Researcher: The target is an AraC-type DNA-binding protein from Hyphomicrobiales.

Target sequence: MWGQDGSRTSPSRSFVRVKLRAVIEARLADRALDASLVASAAGVSVRYANAVLADENTSIVQLIQARRLARCRQALGDPLQGGRTVSEIAYGWGFSDMTHFGRRFKLAYGVLPSALRRRVGQTL

Starting binder: MPELFAEVLNELFEILQQFQKELEAASGGSEEELRELYERYYQRLEERREEAVARYRANGQSPEALAAMLEQIDEVFVALREDYRAVLAEARQ

In silico complex, binder last:
Amino acid sequence: MWGQDGSRTSPSRSFVRVKLRAVIEARLADRALDASLVASAAGVSVRYANAVLADENTSIVQLIQARRLARCRQALGDPLQGGRTVSEIAYGWGFSDMTHFGRRFKLAYGVLPSALRRRVGQTL
Amino acid sequence: MPELFAEVLNELFEILQQFQKELEAASGGSEEELRELYERYYQRLEERREEAVARYRANGQSPEALAAMLEQIDEVFVALREDYRAVLAEARQ
């Protein structure tokens, strides 16, 4: 049934998905990380990579942003990182514009980063 | 630490890739053959997960780094199951 002409697409769609996520996670703090870099490292086109991620209602660019925001939220909520400023945390995860970061963070989590940091600092 | 993350995941990717090759080759086989193949590779992934946890702890990785690595390993397990179930569904037709 299978022919030698059949594109036996070596990596399955699920393998490509796992590879894309791993590449993003491994380089998440790298400010040069972009869709072309992620797709190339996973061995696929940007178009196909985004088609695979669309199964999960995301894209390379959206996923990078979402993962960076999640790492920032984790760091802001960590009392052991109380010595780091909000901007140090955001810049450390690849953001370059604090106004943009604050807006994206609030859209994702419903609160400003500074408000989350203040909750961690309050005596309970 | 990025080197350890990549090493661990590359090992798991090699196992998954080999599973996919063997699964494709076994696609005309019995459901029992497919299940035994799946169980063998599931066990190999579990062993590598345990080894990865041990390597992370031995290298003083933070709980956050370990959690992030485990999340990616979980995605490999999901891929294993998805690939198996797709071939199993074809075999049952």
């Amino acid at each position: 049934m299978w022919g030698q002409d059949g594109s036996r697409t070596s990596p399955s769609r699920s393998f490509v998905r796992v590879k894309l996520r791993a590449v993003i996670e491994a380089r998440l703090a790298d400010r040069a990380l972009d869709a072309s870099l992620v797709a190339s490292a996973a061995g696929v086109s940007v178009r196909y990579a985004n088609a695979v991620l669309a199964d999960e209602n995301t894209s390379i660019v959206q996923l990078i942003q979402a993962r960076r925001l999640a790492r920032c939220r984790q760091a802001l909520g960590d009392p052991l990182q109380g010595g780091r400023t909000v901007s140090e945390i955001a810049y450390g995860w690849g953001f370059s514009d604090m106004t943009h970061f604050g807006r994206r963070f609030k859209l994702a989590y419903g609160v400003l980063p500074s408000a989350l940091r203040r909750r961690v600092g309050q005596t309970l | 630490m990025p080197e350890l993350f990549a090493e661990v995941l590359n090992e798991l990717f090699e196992i998954l890739q080999q599973f996919q090759k063997e699964l494709e080759a076994a696609s005309g086989g019995s459901e029992e053959e497919l299940r035994e193949l799946y169980e063998r590779y599931y066990q190999r992934l579990e062993e590598r997960r345990e080894e990865a946890v041990a390597r992370y702890r031995a290298n003083g990785q933070s709980p956050e780094a370990l959690a992030a690595m485990l999340e990616q390993i979980d995605e490999v397990f999901v891929a294993l199951r998805e690939d198996y179930r797709a071939v199993l569904a074809e075999a049952r037709q």

Modeller: The structures and the effect of every sequence change are computed predictions, not measurements.

Researcher: Binder D83, on helix 3, hydrogen-bonds to target S12 and S14. What does D83→F do?

Modeller: Predicted binding is greatly reduced, and the binder cannot be placed reliably. Phenylalanine has no way to keep those hydrogen bonds, though its bulk could also be a problem.

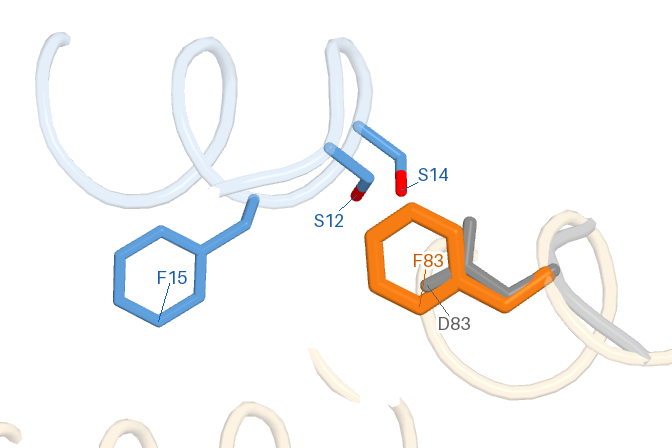
D83→F is overlaid on the earlier pose, with the old side chain gray, the new one orange, and target S12, S14 and F15 blue. These views use one predicted model apiece and draw its polar contacts as dashes; the text follows the consensus of the predictions, so the two can differ.

Researcher: What about D83→A, a small side chain facing the same serines?

Modeller: The modelled interaction gets much weaker, again with no dependable pose. Bulk alone therefore seems an unlikely explanation.

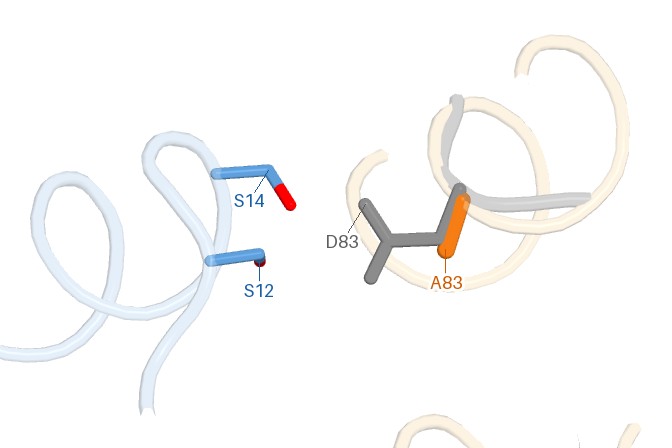
D83→A is overlaid on the earlier pose beside target S12 and S14.

Researcher: And D83→S, which offers them a hydroxyl?

Modeller: This too sharply reduces predicted binding and leaves the placement uncertain. Serine is shorter and uncharged, so the site probably needs the carboxylate's reach and its two accepting oxygens.

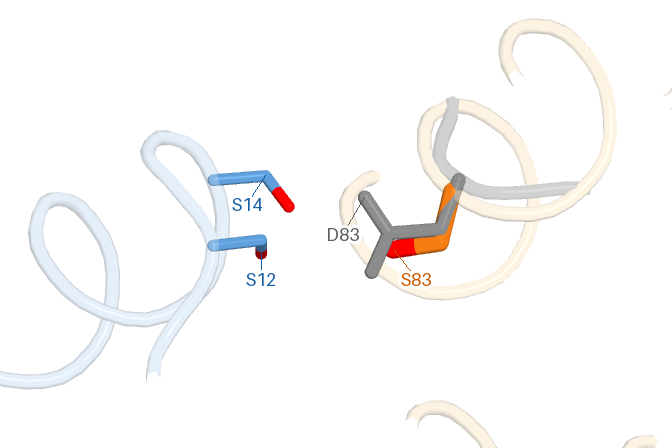
D83→S is shown on the earlier pose with target S12 and S14.

Researcher: Binder S27, in a loop, grazes target W2, while E71 and E82 form salt bridges with target R67 and R17. How does S27→E + E71→D + E82→Y fare?

Modeller: The modelled interaction is far weaker than the starting design's, with no trustworthy pose. Shortening one acid and removing another may disrupt both bridges, but the three effects cannot be separated.

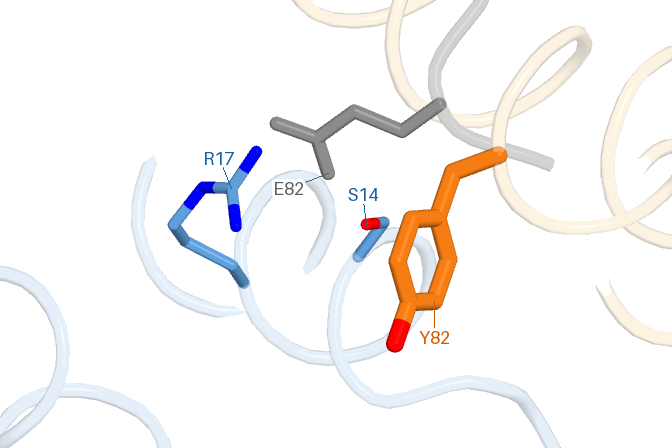
E82→Y appears with target S14 and R17.

Researcher: Take Q20→R + E51→D + A91→R. Binder Q20, on helix 1, hydrogen-bonds to target S12, and the other two have no lasting contact.

Modeller: Predicted binding is essentially unchanged, so the starting design stays. In a shifted pose, R20 hydrogen-bonds to the backbone of target T9 and lies against P11 and F15, while binder D51 and R91 remain unengaged. Gains elsewhere, such as binder L16 meeting target V18, may offset losses that include binder E82's salt bridge.

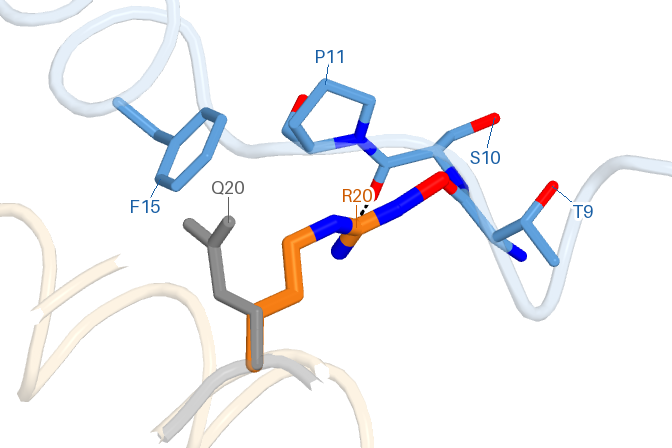
Q20→R is shown near target T9, S10, P11 and F15, with the old binder laid onto the new pose.

Researcher: What happens with S27→T alone, where the binder brushes target W2?

Modeller: The modelled interaction stays about as strong, and the replacement is not kept. Threonine makes no persistent contact, and binder E24 stops resting against target R8. Neither old contact seems to matter much.

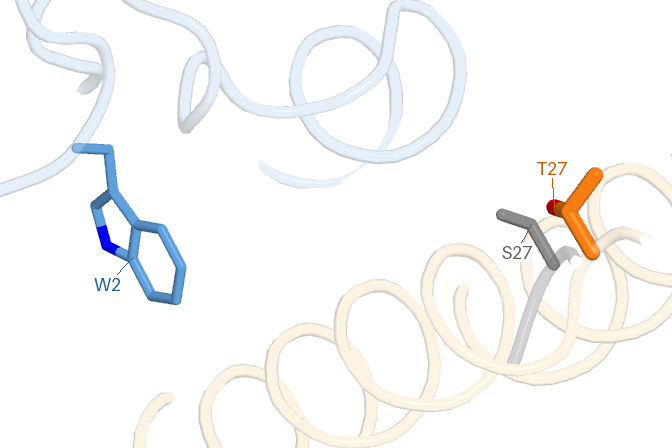
S27→T is drawn with target W2.

Researcher: Next is S27→D + E75→S + E82→D. Besides the contacts with target W2 and R17, this involves binder E75, which lies against target R21 near the like-charged E56.

Modeller: Predicted binding is reduced, and the pose is unresolved. Any relief of charge repulsion may be outweighed by lost packing or the shorter acid at binder position 82, but no single replacement can be blamed.

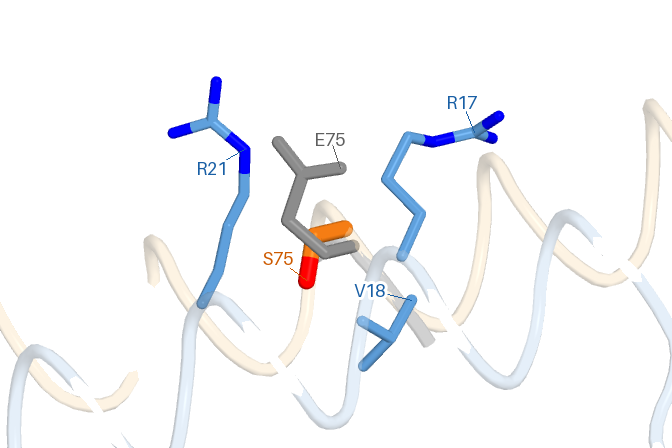
E75→S appears with target R17, V18 and R21.

Researcher: Binder F5 touches target E25 and A26, L16 touches target F15, and E64 touches target Q74 near D78. What comes of F5→L + L16→T + E64→L?

Modeller: A large reduction in predicted binding, with no reliable placement. Smaller side chains at binder positions 5 and 16 may cover the target less well, although position 64 could contribute too.

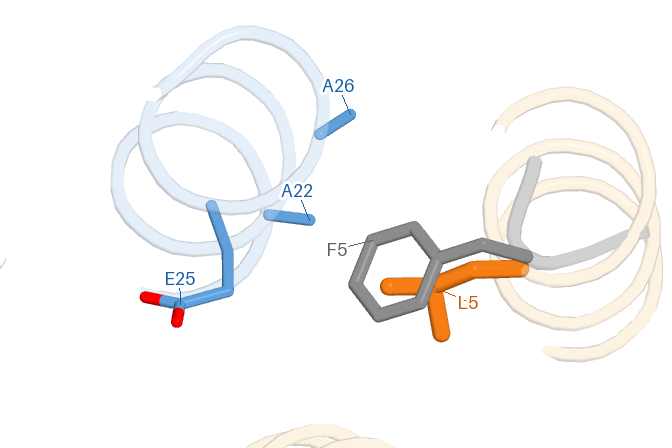
F5→L is overlaid on the earlier pose beside target A22, E25 and A26.

Researcher: Consider L9→I + F13→W + E82→K. Binder L9 meets target A22, F13 nestles among target F15, V18, K19 and A22, and E82 pairs with target R17.

Modeller: The modelled interaction gets much weaker, and the new contacts are uncertain. Lysine would put a positive charge beside that arginine, and the helix 1 replacements may also fit poorly.

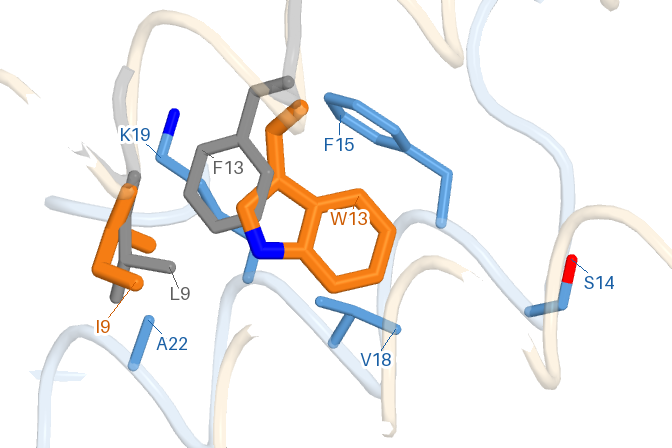
F13→W and L9→I are shown on the earlier pose with target S14, F15, V18, K19 and A22.

Researcher: What does F13→W do by itself among those same four target residues?

Modeller: It reduces predicted binding, though less severely than the triple replacement. No clear pose emerges, but the larger ring plausibly overfills a space that suits phenylalanine.

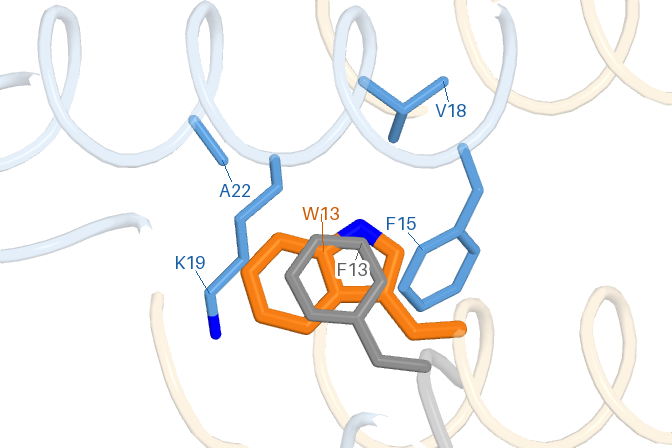
F13→W is drawn among target F15, V18, K19 and A22.

Researcher: How about Q20→W + Q72→Y + V76→F? Binder Q20 bonds to target S12, and on helix 3, Q72 rests on target E25 and V76 only just reaches target V18.

Modeller: Predicted binding is improved, making this the best design so far. W20 covers target T9, P11 and S12 and hydrogen-bonds to the S10 backbone. Y72 touches and hydrogen-bonds to target E25, and F76 settles against target V18. The pose shifts, giving binder E82 a hydrogen bond to target S14 while binder F5 and L9 lose packing. The added aromatic surface probably helps, but the credit belongs to the set.

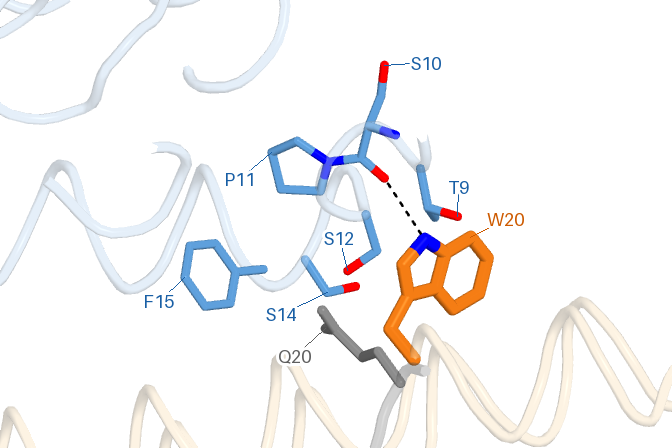
Q20→W appears with target T9, S10, P11, S12, S14 and F15.

Researcher: With those three carried forward, what about Q17→E + E24→Q + A79→V? Binder Q17 skims target W2, G3, D5 and F15, E24 now touches target T9, and A79 sits against target S14.

Modeller: The modelled interaction gets weaker. E17 meets target F15, Q24 loses steady contact, and V79 reaches target S14, F15 and V18. With packing gained as well as lost, the contacts do not readily explain the result.

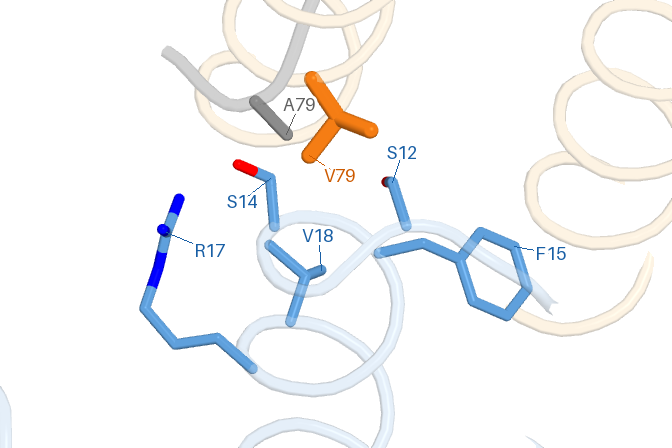
A79→V is shown with target S12, S14, F15, R17 and V18.

Researcher: Binder E82 now touches and hydrogen-bonds to target S14, as well as bridging to R17. What is the effect of E82→V?

Modeller: Predicted binding is strongly reduced, leaving no credible pose. Valine can make neither polar interaction, which suggests that they matter in this design, although an earlier variant lost the bridge without a net cost.

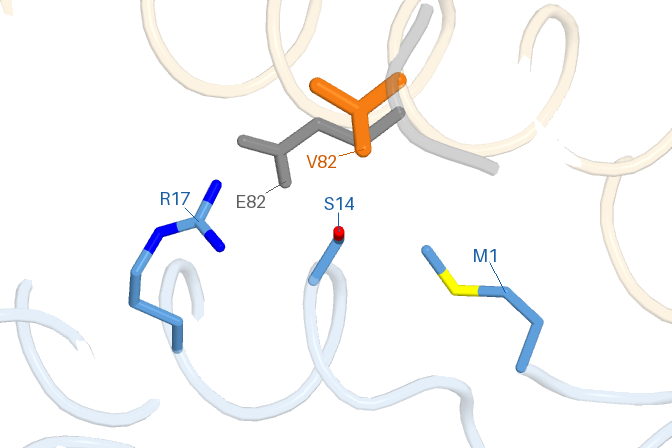
E82→V appears with target M1, S14 and R17.

Researcher: And Y72→L, where the binder's tyrosine lies against target E25 and hydrogen-bonds to it?

Modeller: The modelled interaction gets stronger, and this becomes the best design so far. L72 fits against target R21, A22 and E25. Binder F5, E71 and E75 regain contacts with target A26, R67 and R21 respectively, while W20 leaves target P11. Leucine probably lets the helices seat better, outweighing the lost hydrogen bond. Even charged neighbours have carbon stems that a nonpolar side chain can lean on.

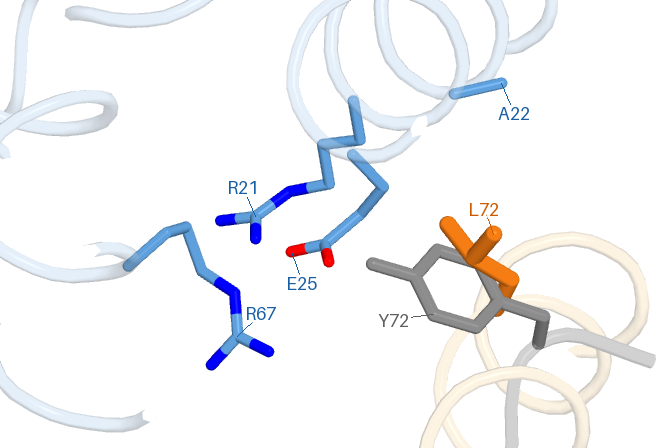
Y72→L is drawn with target R21, A22, E25 and R67.

Researcher: With L72 kept, binder D83 still bonds to target S12 and S14. What does D83→F do here?

Modeller: Predicted binding is reduced, though this time a pose holds. F83 lies against target P11, S14 and F15, but that packing apparently cannot make up for the hydrogen bonds. The remodelled interface may cushion the loss.

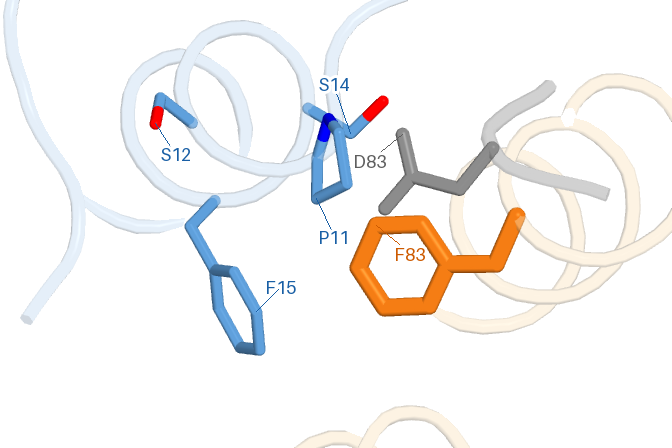
D83→F is shown beside target P11, S12, S14 and F15.

Researcher: Binder W20 hydrogen-bonds to the backbone of target S10 and rests on S12. How does W20→M compare?

Modeller: The modelled interaction becomes far weaker. M20 touches target P11 and F15 in a shifted pose, where binder F13 loses target F15 and V18, and binder E71 loses its salt bridge. Tryptophan's rigid ring and hydrogen-bond donor, both absent in methionine, may help hold the wider interface in position.

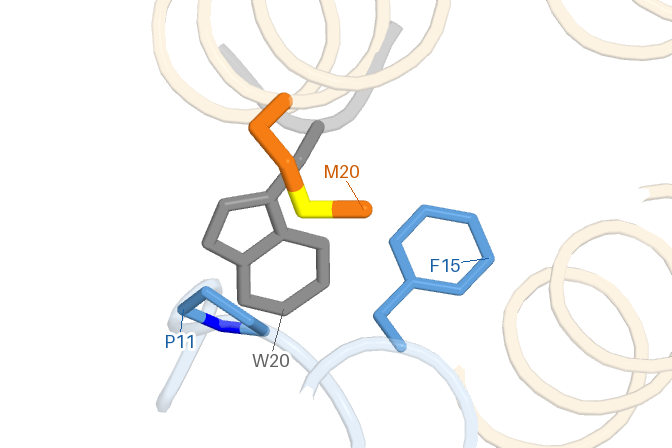
W20→M appears with target P11 and F15, with the old binder laid onto the new pose.

Researcher: Which design is best overall?

Modeller: The one carrying Q20→W + Q72→L + V76→F, whose predicted binding is greatly improved over the start.

Final binder: MPELFAEVLNELFEILQQFWKELEAASGGSEEELRELYERYYQRLEERREEAVARYRANGQSPEALAAMLELIDEFFVALREDYRAVLAEARQ

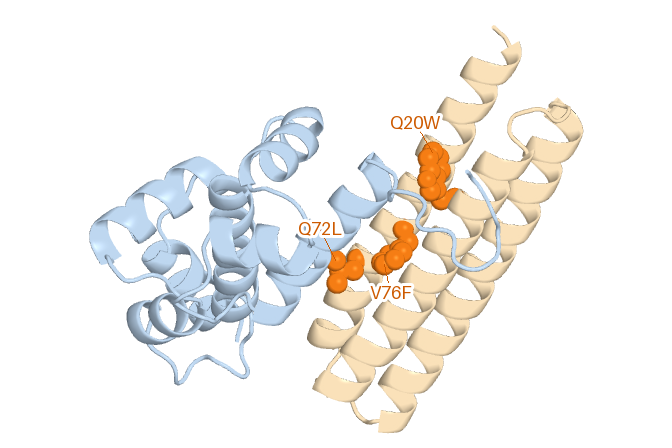
The final complex shows the target in pale blue and the binder in pale orange, with side chains that differ from the start as orange spheres.

Researcher: What does this target want from a binder?

Modeller: The predictions favor nonpolar packing along the target helix from F15 to A22, flanked by well-placed polar groups. On binder helix 1, that means phenylalanine at 13, with L16 alongside, and tryptophan at 20 to reach the target's loop backbone at S10. On helix 3, they favor leucine over tyrosine at 72, glutamate at 82 for target S14 and R17, and aspartate at 83 for target S12 and S14. Binder F76 against target V18 and binder E71 paired with target R67 also belong to this interface, though neither was varied alone.

The predictions argue against enlarging binder F13 to tryptophan, exchanging W20 for methionine, or giving up the acids at 82 and 83, even when the replacement offers extra packing.